Antibody design against a DUF6869 domain-containing protein

The target is a DUF6869 domain-containing protein from Gammaproteobacteria; the sequence used may be a single domain of it. The site is mostly helical, with many acidic side chains and a few hydrophobic ones.

Target sequence: MEMEEFNAWVDAYIEVHDSDGANDEHHPCYWAIEKFADMEMDFPDLNWAAMLQIISTTTSDSVIQSLAEGPLEELVELHGVEYIDKIEKEAQSNLNFRLLLRELIETTDKTIWNRILRARSDD

Starting antibody Fv: VH: QVQLEQSGAEVKKPGSSVKVSCKASGPSFGDPPISWVRQAPGQGLEWMGRIVINNGDANYAQKFQGRVTFTADKSTATSYMELRSLKSEDTAVYYCARKVLDDSGTPGAVWGLGTTVTVSS VL: DIVMTQSPLSLPVIPGEPASISCRSSQSVQNRRGINYLDWYLQKPGQSPQLLIYLASKRASGVPDRFSGSGSGTDFTLTISRVEAEDVGVYYCLQIYQPEQLTFGGGTKLEIK

In silico complex, binder last:
């Protein structure tokens, strides 16, 4: 995937959630929401990279909440065992990522959840 | 481009084991799993399991659980499939496969050419 | 295991005419957000399989637009709007709903009459 296409996806995701377009399938940026879902099973590394770029680009509460309720929740539910080490490492060095983690609801796997709780702690 | 290069054909006796390699080369995003799929002569495709090369995480189809082991060598980007206690019904072409993304972010797949394993006495 | 049942087993077609292949799963392969975890593959004679359709309805990279997928839940259809000679081979559906236990359909052989 070329960088130009990746950056366009990131920008469209921010736009659709900042413009109240997330409930309108006809919004010109709605495809960016769909792309996270299309990639989640087979390409979690792409979704991971996109989430990190989004939180580095904006602090919008609507965007951050949307990432936590969709892409991040699905990443942890589908790939939590694979991703928990990366989540902990990112949380150590990235305040925006810790703030994103704080919006995440309790995961199905309680061992994964307990590690997330520790990783997102201010202490 | 992305390629999967498999090891050559094997002839084995019942009760022995076989180890097939699959080397990934070319640019790819992330570390998508390598699937192992077999096809007996004149039969359909049968999924055996998958492995992630960089961390060694593997899942096995229930039919093969206990008989097959996947391993990986991160430094050579190579997956290995070892099938033990071979029987004549294990005669098949063994494929490796991986999902990929094109420049536009559209999914595709890459398959190896297959490795023929013949089990005969 | 989710059992995938394809029909017909063999499909003779005349070039230029449409073709449809059915795949039915023993349980739903649709998640809570409406995404159908069903892929379609073609294996041409003497070749490795190639991906045609992912997530039930989306064309894979480089796949001609005469191939389309439809359906949801347990019932899926691959349609070829105008069959070409190069389309001969065996078509397989694959559920990826259970990532620990993928299962292929039994295959549908498309042949030129």
């Amino acid at each position: 995937m070329e960088m130009e296409e990746f950056n366009a996806w990131v920008d469209a995701y921010i736009e659709v959630h900042d413009s109240d377009g997330a409930n309108d399938e006809h919004h010109p940026c709605y495809w960016a929401i769909e792309k996270f879902a299309d990639m989640e099973m087979d390409f979690p590394d792409l979704n991971w990279a996109a989430m990190l770029q989004i939180i580095s680009t904006t602090t919008s509460d609507s965007v951050i909440q949307s990432l936590a309720e969709g892409p991040l929740e699905e990443l942890v539910e589908l790939h939590g065992v694979e991703y928990i080490d990366k989540i902990e490492k990112e949380a150590q060095s990235n305040l925006n990522f810790r703030l994103l983690l704080r919006e995440l609801i309790e995961t199905t796997d309680k061992t994964i959840w307990n590690r997330i709780l520790r990783a997102r702690s201010d202490d | 481009q992305v390629q999967l290069e498999q090891s050559g054909a094997e002839v084995k006796k019942p009760g022995s084991s076989v180890k097939v390699s699959c080397k990934a080369s070319g640019p790819s995003f992330g570390d998508p799993p390598i699937s192992w799929v077999r096809q007996a002569p004149g039969q359909g495709l049968e999924w055996m399991g998958r492995i992630v090369i960089n961390n060694g995480d593997a899942n096995y189809a229930q039919k093969f659980q206990g008989r097959v082991t996947f391993t990986a060598d991160k430094s050579t980007a190579t997956s290995y499939m070892e099938l033990r206690s071979l029987k004549s019904e294990d005669t098949a072409v063994y494929y490796c496969a991986r999902k990929v993304l094109d420049d536009s972010g559209t999914p595709g797949a890459v398959w190896g050419l297959g490795t023929t394993v013949t089990v005969s006495s | 295991d989710i059992v995938m049942t394809q029909s017909p087993l063999s499909l003779p077609v005349i070039p230029g005419e449409p073709a449809s292949i059915s795949c039915r799963s023993s349980q739903s392969v649709q998640n809570r957000r409406g995404i159908n975890y069903l892929d379609w593959y073609l294996q041409k004679p003497g070749q490795s399989p190639q991906l045609l359709i992912y997530l039930a309805s989306k064309r894979a990279s480089g796949v001609p637009d005469r191939f389309s997928g439809s359906g949801s839940g347990t019932d899926f259809t691959l349609t070829i709007s105008r069959v070409e000679a190069e389309d001969v081979g065996v078509y397989y559906c694959l559920q990826i709903y259970q990532p620990e236990q993928l299962t292929f359909g039994g295959g549908t052989k498309l042949e030129i009459k």

Every structure and outcome here is computed, with no measured affinity behind it. Numbering runs sequentially along each chain, not by an antibody scheme. Antibody residues are marked heavy or light; the others belong to the target.

Each design modifies the template, meaning the best design so far. Initially, heavy Leu101 and Pro107 in CDR-H3 rest against target Phe43, and heavy Lys99 pairs with Asp42. In CDR-L1, light Arg32 and Arg33 form salt bridges to a target cluster of Glu40, Glu73 and Glu74.

1. Heavy p.Asp103Lys/heavy p.Ser104Trp/light p.Leu55Glu is predicted to bind worse than the template. Heavy Lys103 removes a like-charge pairing with Glu2 while keeping the backbone hydrogen bond, and heavy Trp104 lies against Glu5. However, light Glu55 in CDR-L2 puts a carboxylate where leucine met Asp38, and that repulsion may outweigh any gain.

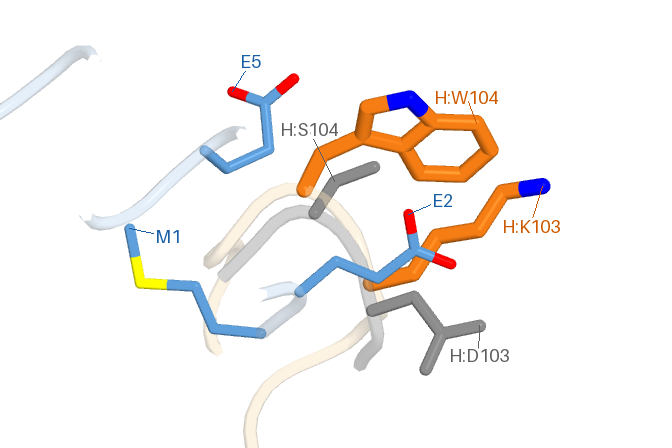
Heavy p.Asp103Lys/p.Ser104Trp near Met1, Glu2 and Glu5, with old side chains gray, new ones orange and target residues blue. Throughout, dashed lines are the polar contacts of just the one model drawn; the text counts only contacts that most of the models share.

2. With heavy p.Leu101Tyr/light p.Tyr37Asn, predicted binding is far worse. In the template, heavy Leu101 touches Phe43, while light Tyr37 in CDR-L1 hydrogen-bonds to Glu40 and leans on Met41. The variant cannot be placed reliably, so its contacts offer no explanation.

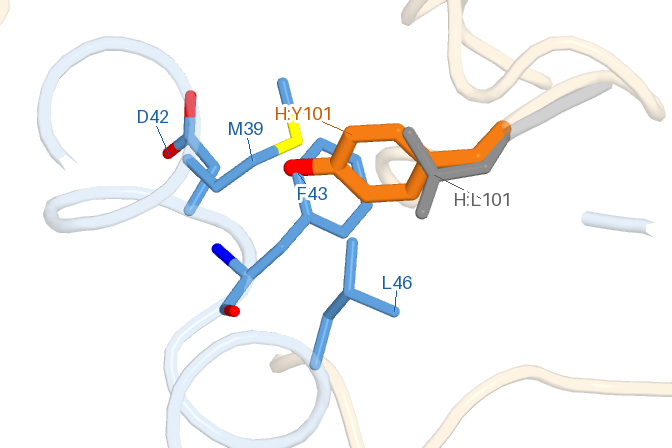
Heavy p.Leu101Tyr, overlaid on the template's pose, with Met39, Asp42, Phe43 and Leu46.

3. Heavy p.Asp103Asn/heavy p.Pro107Glu/light p.Leu55Val is predicted to bind far worse. Heavy Glu107 gives up proline's contact with Met39 and brings negative charge close to Asp42, plausibly a costly exchange. Heavy Asn103 also loses the backbone bond to Glu2, light Val55 scarcely reaches Asp38, and light Arg33 loses its salt bridge to Glu40.

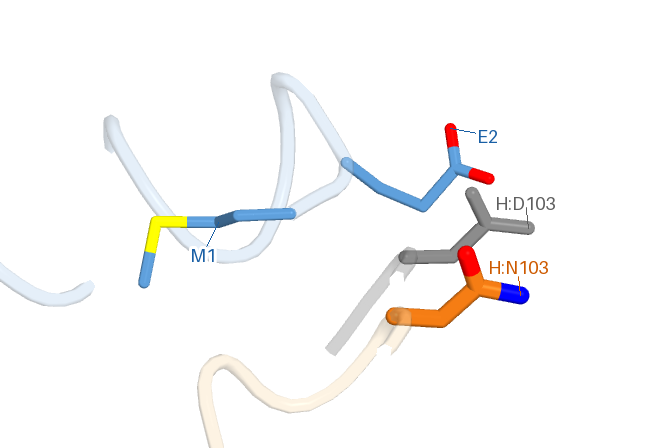
Heavy p.Asp103Asn beside Met1 and Glu2.

4. For heavy p.Asp31Ser/light p.Lys58Arg, the prediction is worse binding. Light Arg58 in CDR-L2 keeps the Asp38 salt bridge and adds one to Glu34. Yet heavy Ser31 in CDR-H1 lacks the former backbone bond to Asp45, and heavy Asp102 loses its bond to Met1. An extra salt bridge need not offset losses elsewhere.

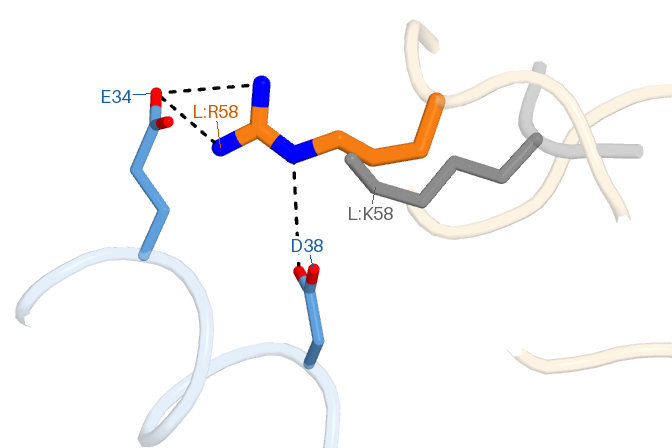
Light p.Lys58Arg with Glu34 and Asp38.

5. Heavy p.Leu101Val/heavy p.Asp103Glu/light p.Tyr37Gln is predicted to bind worse. Both heavy positions keep their contacts, including the like-charge pairing with Glu2. The clearest loss is at light Gln37, which makes no hydrogen bond to Glu40 and only grazes Met41, suggesting that a flexible amide substitutes poorly for tyrosine here.

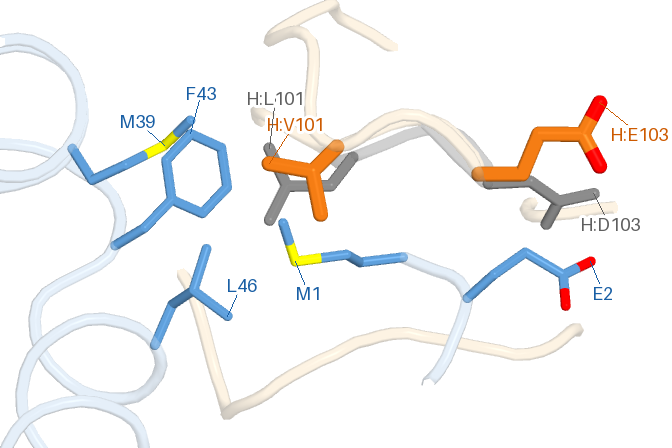
Heavy p.Leu101Val/p.Asp103Glu among Met1, Glu2, Met39, Phe43 and Leu46.

6. Heavy p.Asp103Phe/p.Pro107Phe leaves predicted binding about the same, and the template stays. Heavy Phe107 covers Met39 and Phe43, as proline does, and also reaches Asp42. Heavy Phe103 still touches Glu2 but loses the backbone bond, so added packing may balance lost hydrogen bonding.

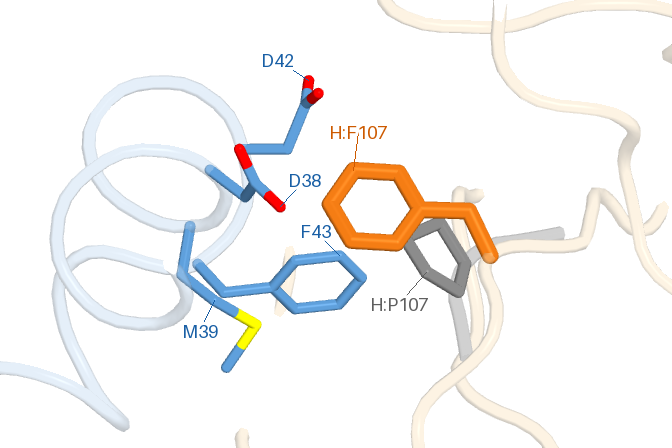
Heavy p.Pro107Phe with Asp38, Met39, Asp42 and Phe43.

7. The design carrying heavy p.Leu101Gln/p.Pro107Gly is predicted to bind far worse. No dependable pose emerges. The original residues together cover Met39 and Phe43, and a polar amide plus a glycine probably weakens that hydrophobic cover while loosening the loop.

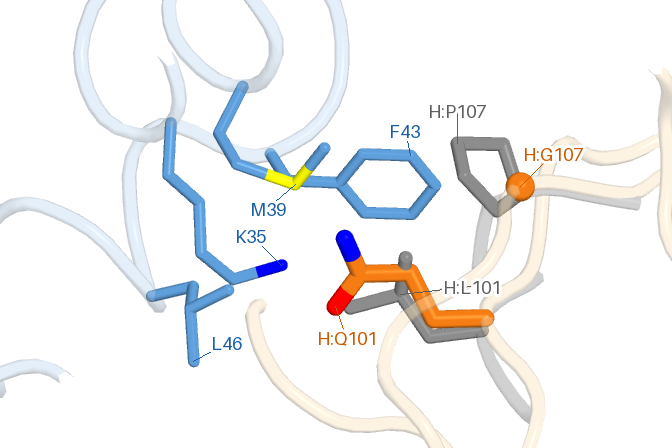
Heavy p.Leu101Gln/p.Pro107Gly, superimposed on the template's pose, near Lys35, Met39, Phe43 and Leu46.

8. Heavy p.Leu101Glu/p.Pro107Ala is also predicted to bind far worse, again with uncertain placement. In the template's arrangement, a carboxylate would replace leucine against Phe43, where shedding water would likely be expensive. Alanine would also offer Met39 less surface than proline does.

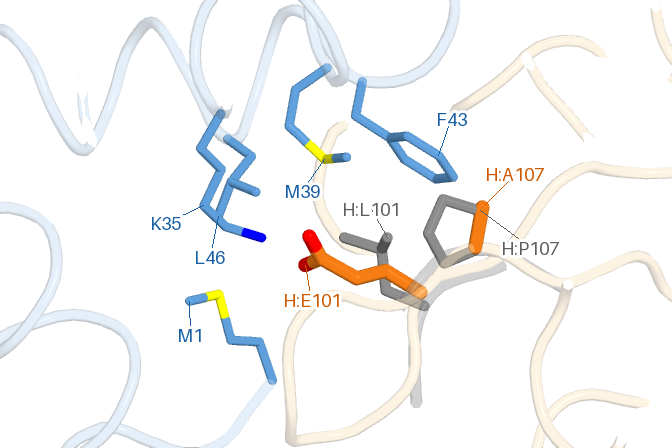
Heavy p.Leu101Glu/p.Pro107Ala, set onto the template's pose, near Met1, Lys35, Met39, Phe43 and Leu46.

9. Light p.Tyr37Arg/p.Leu102His is predicted to bind better and becomes the template. Where tyrosine offers Glu40 a hydrogen bond, light Arg37 forms salt bridges with Glu40 and Glu74 and lies against Met41 and Leu78. A long cationic side chain suits this mixed acidic and hydrophobic surface. Light position 102 in CDR-L3 has no stable contact before or after, so arginine is the likelier contributor, though it is not tested alone. Elsewhere, heavy Asn55 gains a hydrogen bond to Glu82, while backbone bonds to Met1, Glu2 and Asp45 disappear.

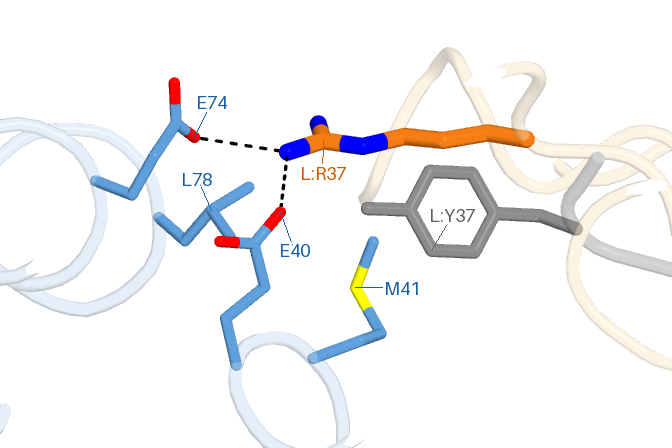
Light p.Tyr37Arg with Glu40, Met41, Glu74 and Leu78.

10. With heavy p.Gly30Asp/p.Leu101Gln/p.Asp102Gly, the antibody is predicted to bind far worse than the new template. Heavy Asp30 gains a hydrogen bond to the Asp45 backbone but sits near that residue's negative charge. Heavy Gln101 still meets Met39 and Phe43, now with a polar group, and heavy Gly102 loses a marginal touch on Met1. Mismatched chemistry may matter more than contact alone.

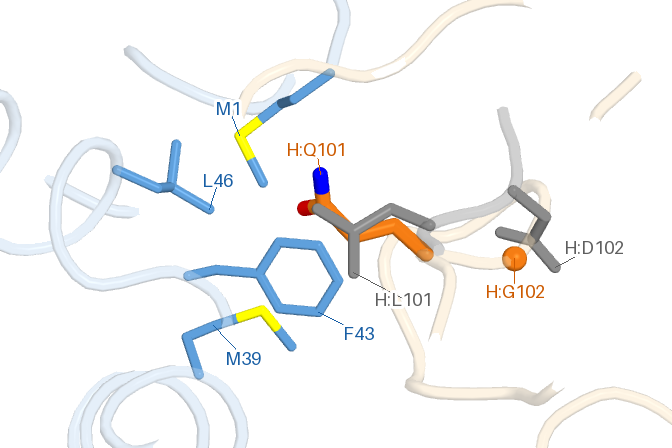
Heavy p.Leu101Gln/p.Asp102Gly beside Met1, Met39, Phe43 and Leu46.

11. Heavy p.Leu101Phe/light p.Leu55Trp gives far worse predicted binding. Aromatic rings replace one leucine seated on Met39 and Phe43 and another skimming Ala37 and Asp38. Crowding is possible, but there is no trustworthy pose to confirm it.

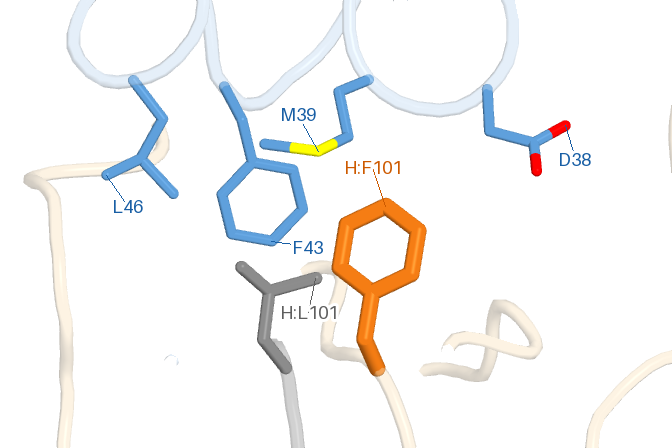
Heavy p.Leu101Phe with Asp38, Met39, Phe43 and Leu46.

12. Heavy p.Phe29Ser/light p.Tyr97Leu/light p.Pro99Thr is predicted to bind better, and all three changes enter the template. Heavy Ser29 in CDR-H1 trades packing against Leu46 for a hydrogen bond to the Met1 backbone. In CDR-L3, light Thr99 turns a faint contact with Leu78 into a bond to its backbone, and light Leu97 brushes Met41 and Leu78 where tyrosine had no lasting contact. Heavy Asp31 also regains its Asp45 bond. Small hydroxyl side chains suit exposed backbone groups, though no single change can take the credit.

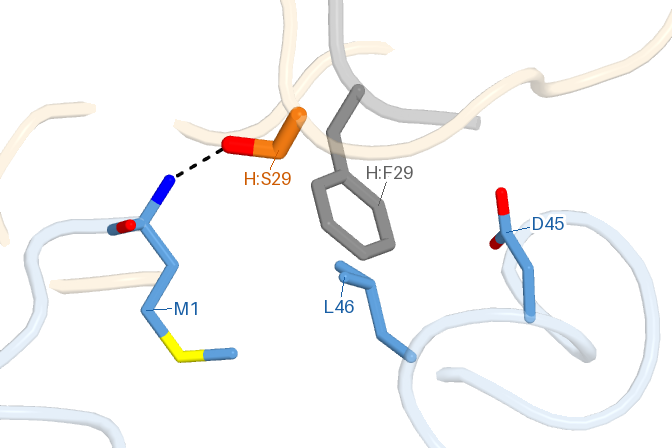
Heavy p.Phe29Ser near Met1, Asp45 and Leu46.

13. Predicted binding is worse for heavy p.Ser104His/light p.Ile96Leu/light p.Leu97His. Heavy His104, like serine, hardly engages the target. Light Leu96 eases away from Met41, light His97 loses its faint contacts, and light Thr99 no longer bonds to Leu78. The fit of CDR-L3 appears sensitive to side-chain shape.

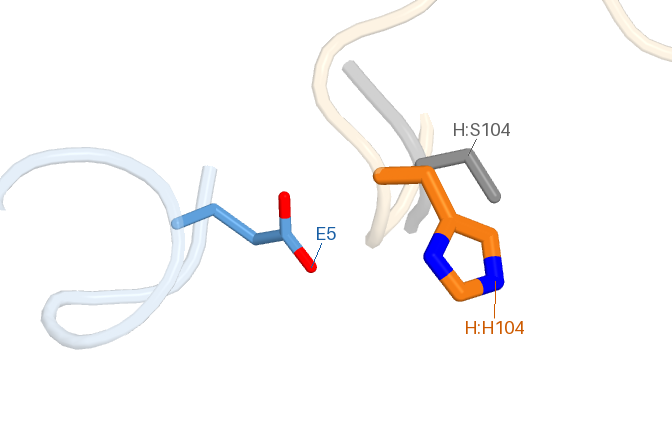
Heavy p.Ser104His beside Glu5.

14. Heavy p.Gly105Asn/light p.Leu97Ala is predicted to bind worse. Heavy Gly105 bonds through its backbone to Glu5 and Lys35; asparagine bonds to Glu5 and touches Met1 but loses Lys35. Light Ala97 falls short of Met41 and Leu78. Glycine may permit a loop shape that asparagine disturbs.

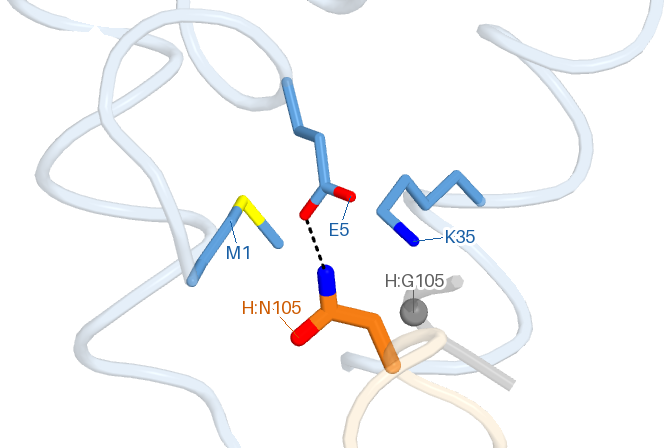
Heavy p.Gly105Asn with Met1, Glu5 and Lys35.

15. For heavy p.Asp31Gly/p.Asp103Asn, binding is predicted to be worse. Heavy position 103 remains marginal near Glu5, whereas heavy Gly31 loses the backbone bond to Asp45 and heavy Ser29 loses its bond to Met1. Glycine may loosen CDR-H1, so removing negative charge does not automatically help against an acidic target.

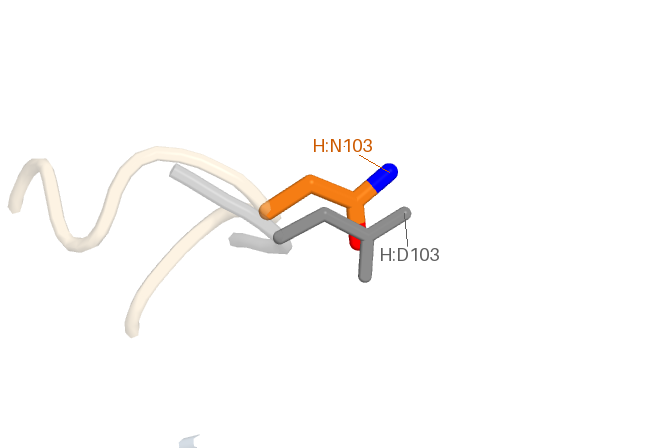
Heavy p.Asp103Asn, with no target residue near enough to draw.

16. Heavy p.Leu101Met/light p.Tyr54Glu is predicted to bind worse. Heavy Met101 keeps the contacts with Met39 and Phe43 and adds Met1. In the framework, light Glu54 forfeits tyrosine's hydrogen bond and packing with Asp38, perhaps because the two acids repel. That loss seems the likelier cause.

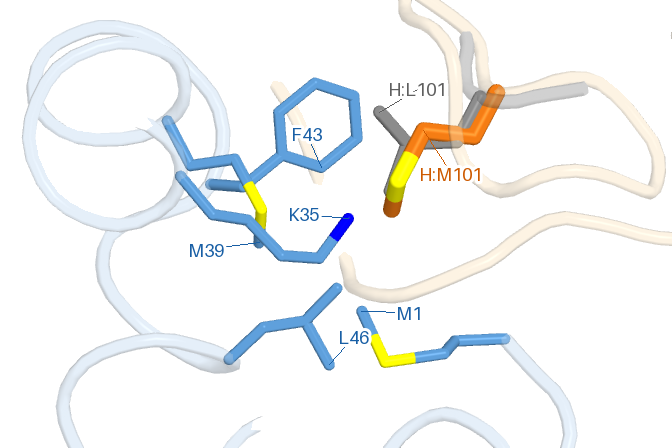
Heavy p.Leu101Met among Met1, Lys35, Met39, Phe43 and Leu46.

The best overall is design 12, which carries heavy p.Phe29Ser and light p.Tyr37Arg/p.Tyr97Leu/p.Pro99Thr/p.Leu102His. It is predicted to bind far better than the starting antibody, and its interface is modelled with confidence.

Final sequences: VH: QVQLEQSGAEVKKPGSSVKVSCKASGPSSGDPPISWVRQAPGQGLEWMGRIVINNGDANYAQKFQGRVTFTADKSTATSYMELRSLKSEDTAVYYCARKVLDDSGTPGAVWGLGTTVTVSS VL: DIVMTQSPLSLPVIPGEPASISCRSSQSVQNRRGINRLDWYLQKPGQSPQLLIYLASKRASGVPDRFSGSGSGTDFTLTISRVEAEDVGVYYCLQILQTEQHTFGGGTKLEIK

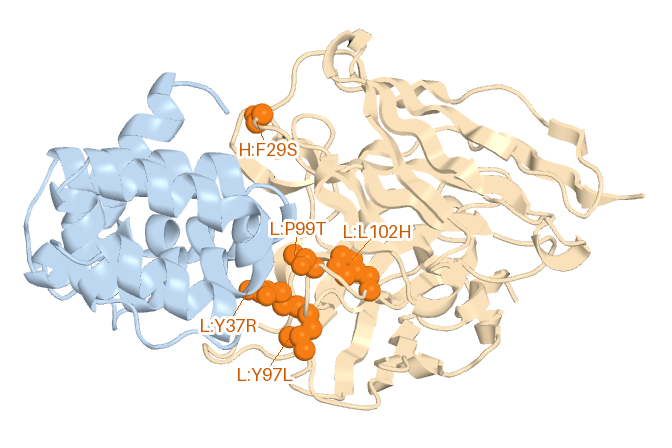
The final complex, with the target pale blue, the antibody pale orange and side chains that differ from the start as orange spheres.

The predictions favor long, positive side chains facing the target's acids: light Arg32, Arg33 and Arg37 at the cluster of Glu40, Glu73 and Glu74, light Lys58 at Glu34 and Asp38, and heavy Lys99 at Asp42. They also favor medium-sized aliphatic residues on the hydrophobic patch, with heavy Leu101 on Met39 and Phe43 and light Ile96 on Met41. Every design replacing heavy Leu101 is predicted to bind worse, although each carries other changes too.

Around this core, the preferred designs keep hydrogen bonds from small hydroxyl residues at heavy 29 and light 99, from light Tyr54, and from the backbones of heavy Asp31 and Gly105. The predictions argue against new carboxylates near target Asp38, Asp42 or Asp45, polar or aromatic residues at heavy 101, and loop changes that sacrifice backbone bonds without a compensating gain.